Scientist: The target is asparagine synthase from Bifidobacterium, possibly a single domain of it: MQTDDTMANTSLKDQISLYPKEGGAIVFVNDTGEYLQINEIGRIILDGLMHGKTVEDCTNEIAEEYRADRQIIVRDTERFLADMGKHVRL

The starting nanobody, numbered sequentially along its chain, is: QWQLVESGGGLVQAGGSLRLSCTASGFAIGLYNTGWYRQTAGNEREWVAFINVRGKTNYADSVKGRFTISRDNAKNTVYLQMNSLKPEDTAVYYCATTGFLSPNSLSWGQGTPVTVSS

All structures and binding changes here come from computational prediction, not from experiments.

Would L31T+V53E be a step backward for this binder?

Colleague: Yes, predicted binding worsens sharply. Binder L31 makes a backbone hydrogen bond to target N39 and rests against target I41, Y66 and I73, while binder V53 meets target E40, I41 and Y66. The variant has no reliable bound pose. Threonine offers less hydrophobic surface, and glutamate may repel target E40, so either could be responsible. The starting design remains the template, meaning the best design so far, on which each variant is built.

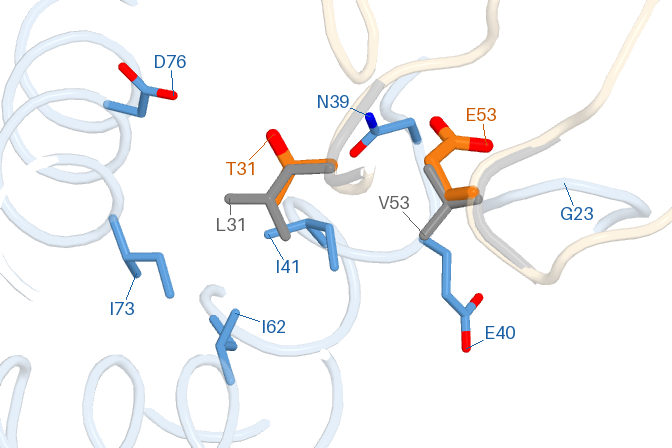
L31T+V53E laid onto the template's pose near target N39, E40, I41 and I73, with old side chains gray, new ones orange and target residues blue. Each close-up shows one of several predicted models, with close polar atoms joined by dashes; the text counts only contacts that most of the models share.

Scientist: Does F27W+R54Y give better affinity than the template has?

Colleague: No, far poorer predicted affinity. Binder F27, in CDR1, only grazes target I72, R75 and D76, and R54, in CDR2, lies against target E40. The new contacts are uncertain, but removing a positive charge beside a glutamate could hurt, as could enlarging the ring in CDR1.

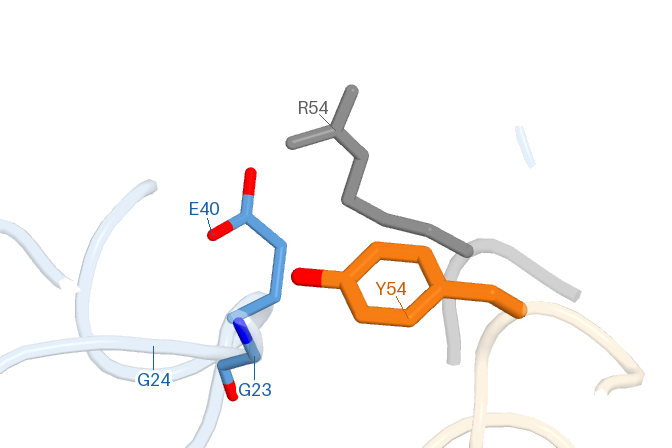
R54Y beside target G23, G24 and E40.

Scientist: Does V53R+F100I make it a better binder?

Colleague: No, it is predicted to be a much worse one. Binder F100, in CDR3, pairs backbone to backbone with target N39 and nestles among target I41, I45, D76 and F80. The variant shrinks that side chain and puts a long, charged one beside target I41. It cannot be placed with confidence, and this pair alone cannot show which substitution matters.

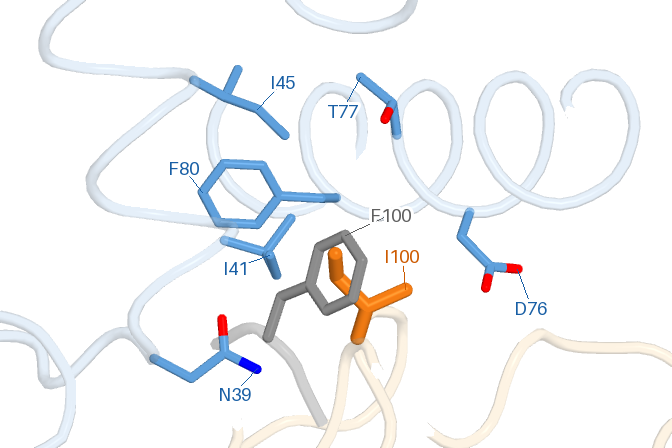
F100I laid onto the template's pose among target N39, I41, I45 and F80.

Scientist: Would F100Y alone be a setback?

Colleague: Yes, a large one in the prediction, leaving no dependable pose. Tyrosine adds only a hydroxyl to the binder's ring, which suggests that the pocket formed by target I41, I45 and F80 lacks either the room or a hydrogen-bonding partner for a polar tip.

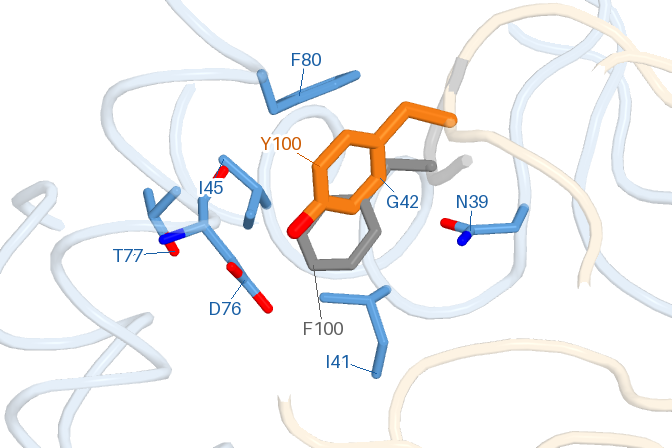
F100Y with target I41, I45, D76, T77 and F80.

Scientist: Does N33S+G99I improve on the template's affinity?

Colleague: No, computed affinity falls steeply. Binder N33 in CDR1 and G99 in CDR3 both brush target N39, and the former also approaches target G23. Such light contacts don't explain the loss, and the variant's placement is unclear. Isoleucine might crowd the loop or disfavor a backbone shape that glycine allows.

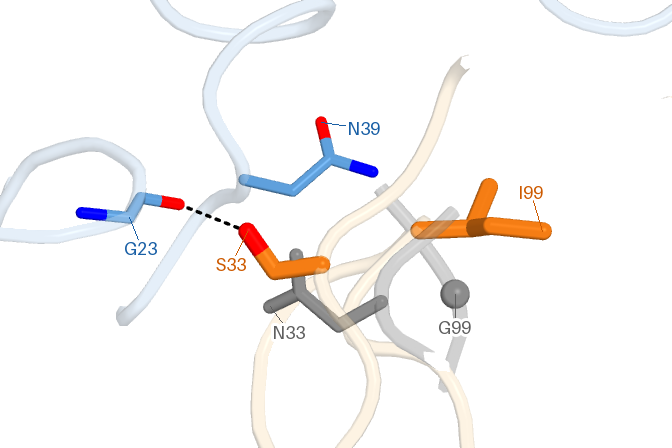
N33S+G99I near target G23 and N39.

Scientist: Is the binder better with G30F+F100H?

Colleague: No, it is modelled as worse, with no trustworthy pose. Binder G30, in CDR1, hardly reaches target Y66, and phenylalanine adds considerable bulk there. Histidine keeps a ring at binder position 100, but a more polar one that may suit target I41 and F80 less well. The effects can't be separated.

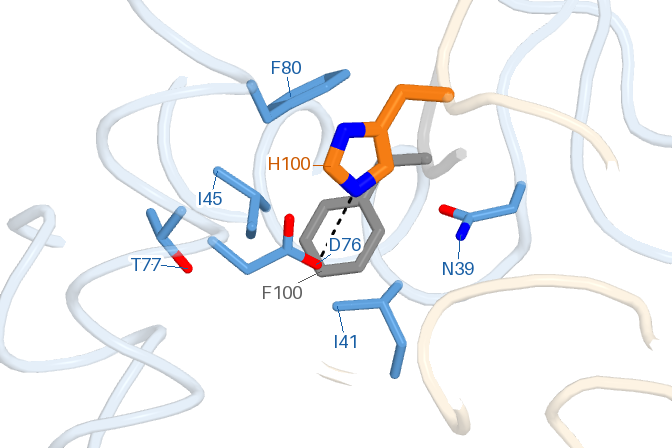
F100H among target N39, I41, I45 and F80.

Scientist: Would F100G be a step backward?

Colleague: Yes, expected binding is far weaker, and no convincing complex emerges. Glycine could in principle keep the backbone hydrogen bond with target N39, but it has no side chain to cover target I41, I45 and F80. The backbone pairing apparently needs hydrophobic packing alongside it.

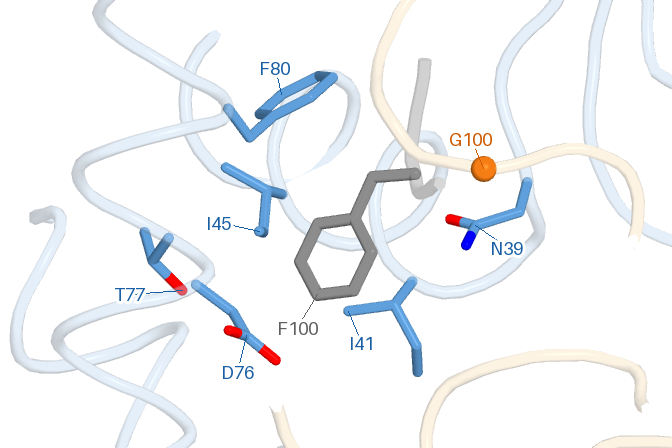
F100G with target N39, I41, I45 and F80.

Scientist: Does V53Y give higher affinity than the template?

Colleague: No, much lower predicted affinity. The binder's compact valine sits against target E40, I41 and Y66, whereas the tyrosine variant finds no reliable position. A likely reading is that a large ring doesn't fit between CDR2 and this surface.

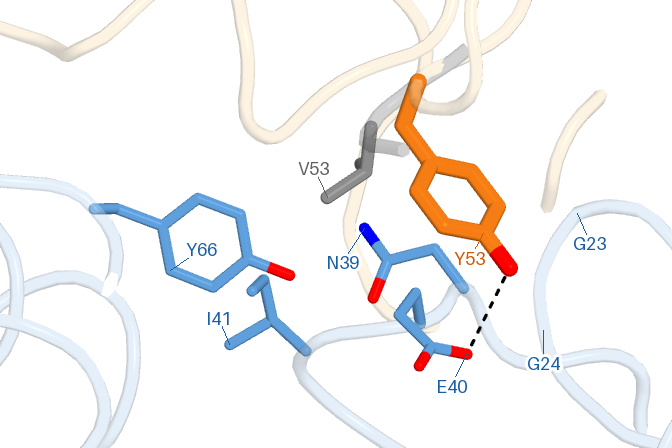
V53Y beside target N39, E40, I41 and Y66.

Scientist: Does L31I make a better binder?

Colleague: No, a worse one by prediction, with its contacts unresolved. Isoleucine matches leucine in size and is also hydrophobic, but it branches nearer the backbone. The fit against target I41, Y66 and I73 therefore seems to depend on shape.

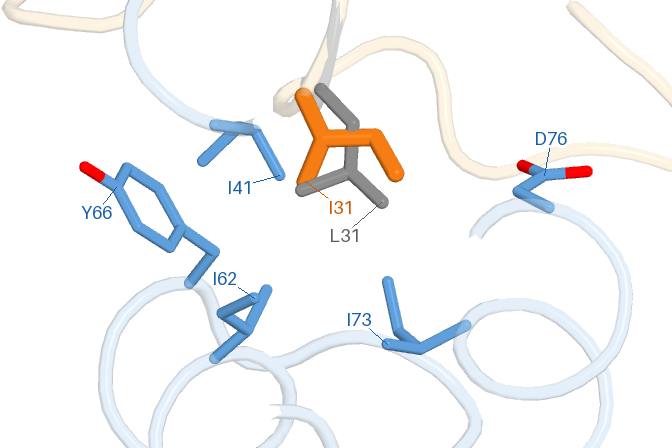
L31I among target I41, I62, Y66 and I73.

Scientist: Would A28V+L31Y set the binder back?

Colleague: Yes, modelled binding drops a long way. Binder A28, in CDR1, just skims target A68, I72 and D76, while binder L31 is already well packed. There is no dependable new pose to inspect. Tyrosine may overfill the leucine's site, though the valine could contribute too.

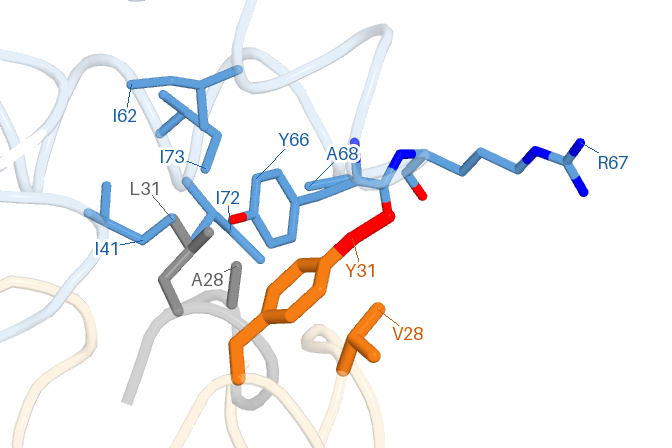
A28V+L31Y near target I41, Y66, A68, I72 and I73.

Scientist: Does F100I by itself give better affinity than the template has?

Colleague: Yes, better predicted affinity, and it becomes the template. Binder I100 keeps the backbone pairing with target N39 and the packing against I41 and F80, but no longer reaches I45 or D76. Target D76 instead gains a hydrogen bond from the backbone of binder A28 and contact with binder L31. Perhaps the smaller hydrophobic side chain lets CDR1 settle closer. This also points to V53R as the trouble in V53R+F100I.

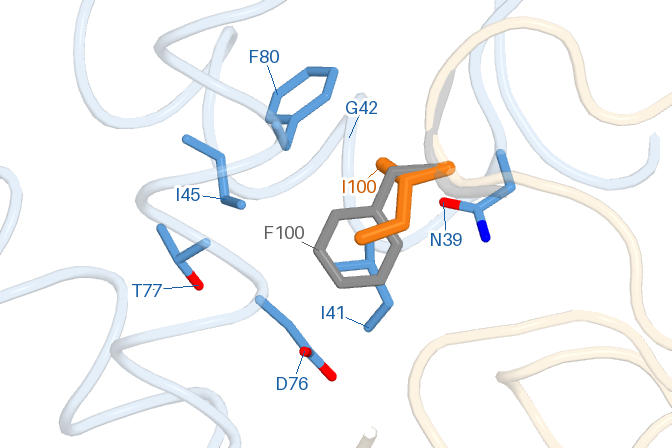
F100I with target N39, I41, I45, D76 and F80.

Scientist: Does R54K+L101Y improve the binder?

Colleague: No, it is computed to be far worse. In this template, binder R54 forms a salt bridge with target E40, and L101, in CDR3, lies across target L36, F80, D83 and M84. The variant has no clear binding mode. Lysine keeps the charge with a shorter reach, and tyrosine may be too bulky or polar for that largely hydrophobic patch, but neither is tested alone.

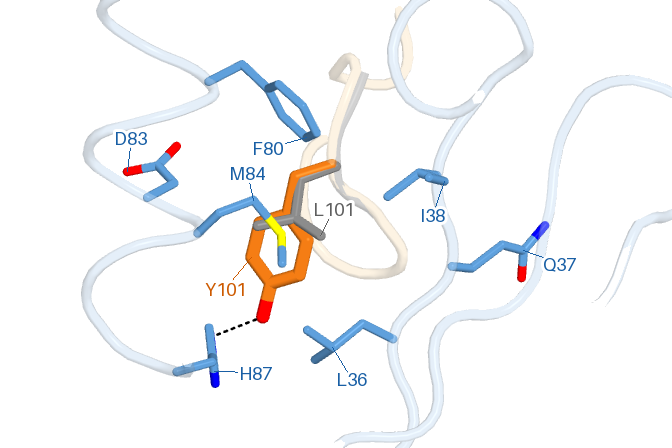
L101Y beside target L36, I38, F80, D83 and M84.

Scientist: Would N33D+N52L be a step backward?

Colleague: No, a predicted step forward, and both substitutions join the template. Before, binder N33 lightly touches target N39, and N52, in CDR2, lightly touches target G23. Afterward, D33 also grazes target G23, and L52 also grazes target E22. These contacts are too faint to explain the gain or to credit either substitution.

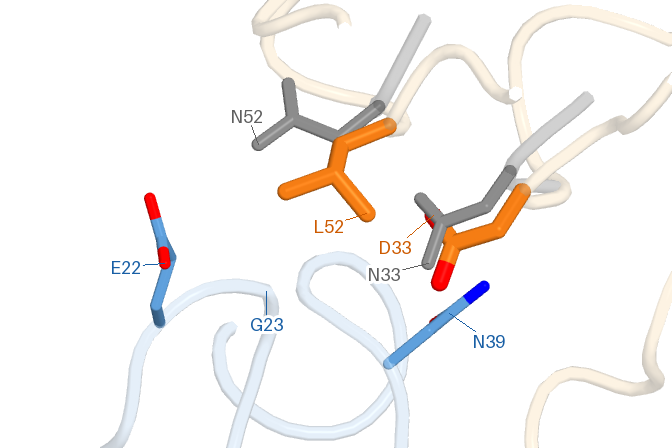
N33D+N52L near target E22, G23 and N39.

Scientist: Does G30Y+Y32F raise affinity above the template's?

Colleague: No, expected affinity is poorer. Binder Y30 gains packing against target Y66 and A68. Its CDR1 neighbor F32 still leans on target D76 but loses the hydrogen bond that tyrosine makes to it. That loss may outweigh the added packing, or replacing the glycine may strain the loop.

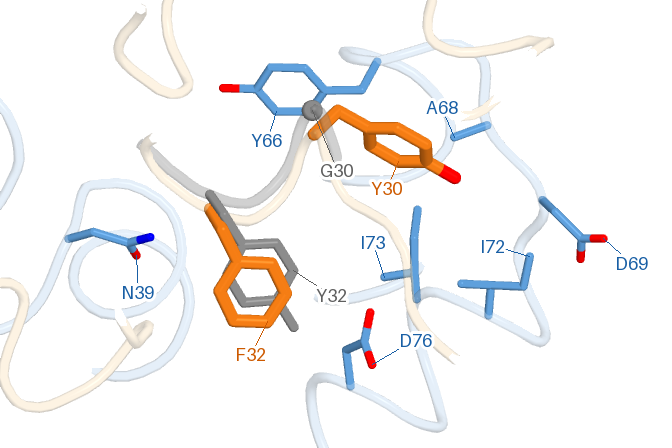
G30Y+Y32F with target Y66, A68 and D76.

Scientist: Does D33N+R54G make it a better binder?

Colleague: No, the prediction is for a worse one. Binder position 33 stays in glancing contact with target G23 and N39 either way. Binder G54 has no lasting contact, so the salt bridge to target E40 disappears. That is a plausible cost, even though the arginine sits near the like-charged target R43, but reversing N33D may matter too.

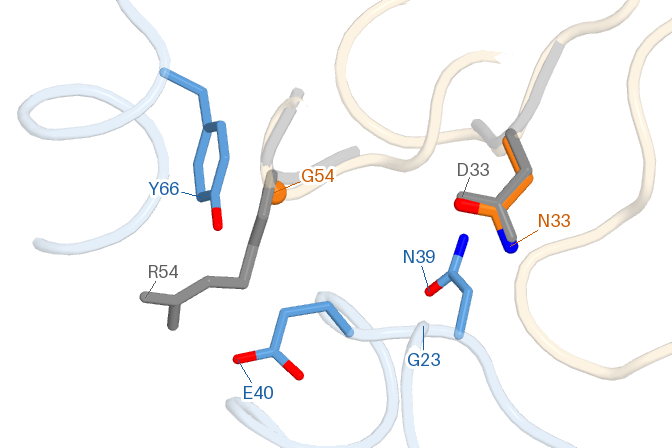
D33N+R54G near target G23, N39, E40 and Y66.

Scientist: Would V53I lose ground?

Colleague: Yes, predicted binding is much weaker. Binder I53 keeps valine's contacts with target E40, I41 and Y66 and adds N39, but binder L101 loses the packing against target I38 that it has in this template. One extra carbon may be enough to nudge the binder out of position, although these contact changes hardly account for so large a drop.

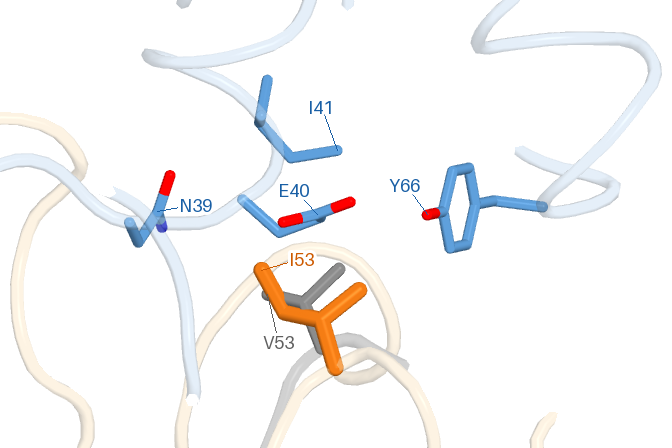
V53I against target N39, E40, I41 and Y66.

Scientist: Does G26F+Y32W give better affinity than the template?

Colleague: No, far poorer computed affinity, and the pose becomes uncertain. Both CDR1 positions supply hydrogen bonds in the template: binder G26 through its backbone to target R75, and binder Y32 to target D76. Phenylalanine could distort the backbone, while tryptophan is larger than tyrosine and lacks its hydroxyl.

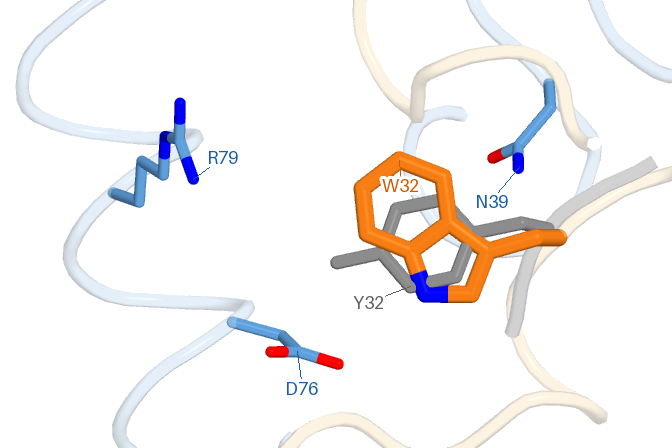
Y32W beside target N39, D76 and R79.

Scientist: Is Y32K+I100R a better binder?

Colleague: No, it is modelled as far worse, with no credible placement. Positive charges might look attractive near target D76, but lysine replaces the binder tyrosine already bonded to it, and arginine brings a charge to where isoleucine meets target I41 and F80. Burying that charge is probably costly, though either substitution could do harm.

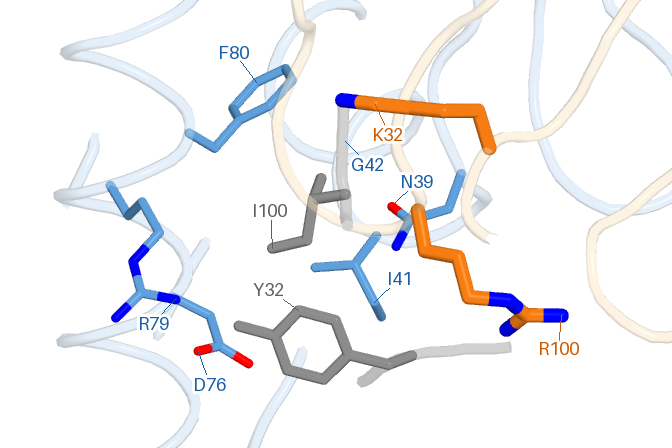
Y32K+I100R among target N39, I41, D76 and F80.

Scientist: Would A28I+I100F be a step backward?

Colleague: No, predicted binding improves, and both are kept. Binder I28 packs against target A68 and I72, which alanine only skims, and binder F100 regains target I45 and D76. Elsewhere, binder L52 settles against target E22, while binder Y32 and L101 lose their packing with target D76 and I38, respectively. The new hydrophobic contact in CDR1 is a plausible source of the gain, since isoleucine outperforms phenylalanine at position 100 in the starting design, but neither substitution is isolated in this template.

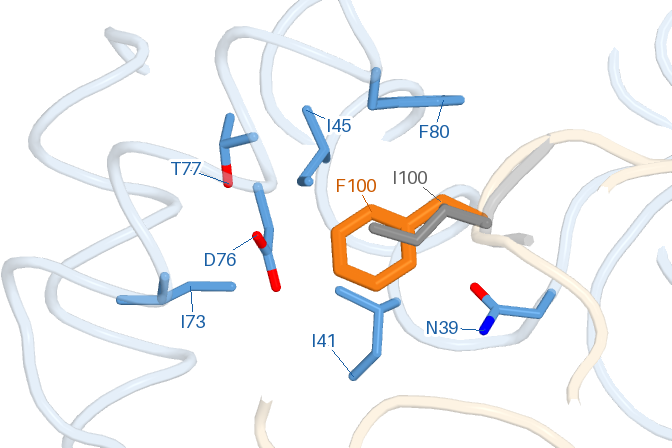
I100F with target N39, I41, I45, D76 and F80.

Scientist: Which design comes out best overall?

Colleague: That last variant, which is predicted to bind far better than the start and has a confidently modelled interface. With F100 restored, its net change is A28I+N33D+N52L.

Its sequence is: QWQLVESGGGLVQAGGSLRLSCTASGFIIGLYDTGWYRQTAGNEREWVAFILVRGKTNYADSVKGRFTISRDNAKNTVYLQMNSLKPEDTAVYYCATTGFLSPNSLSWGQGTPVTVSS

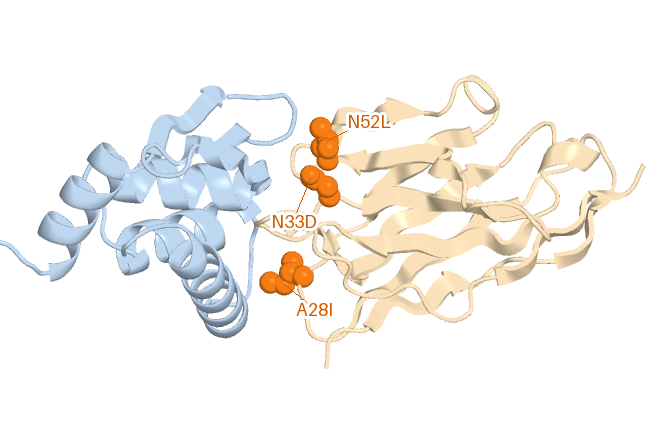
The whole final complex, with the target pale blue, the binder pale orange and the side chains of A28I+N33D+N52L as orange spheres.

Scientist: What does this target want from a binder?

Colleague: The predictions favor a closely fitted hydrophobic center around target I41, with leucine at binder position 31, valine at 53, and phenylalanine or isoleucine at 100. Binder L101 extends it over target L36, F80 and M84, and the best design adds I28 against target A68 and I72. Hydrogen bonds from the binder's backbone appear to align the loops: L31 and F100 with target N39, S102 with target Q37, and G26 with target R75.

Around that center, they favor partners for the target's acidic side chains: binder Y32 for target D76, binder R54 for target E40 and E65, and binder K56 for target E22. Binder D33 and L52 are supported only as a pair.

They argue against enlarging binder V53, changing the branching of L31, or putting tyrosine or glycine at position 100. On weaker evidence from paired substitutions, they also discourage charges in the hydrophobic center, replacing binder Y32 or R54, and bulky side chains in place of binder G26, G30 or G99.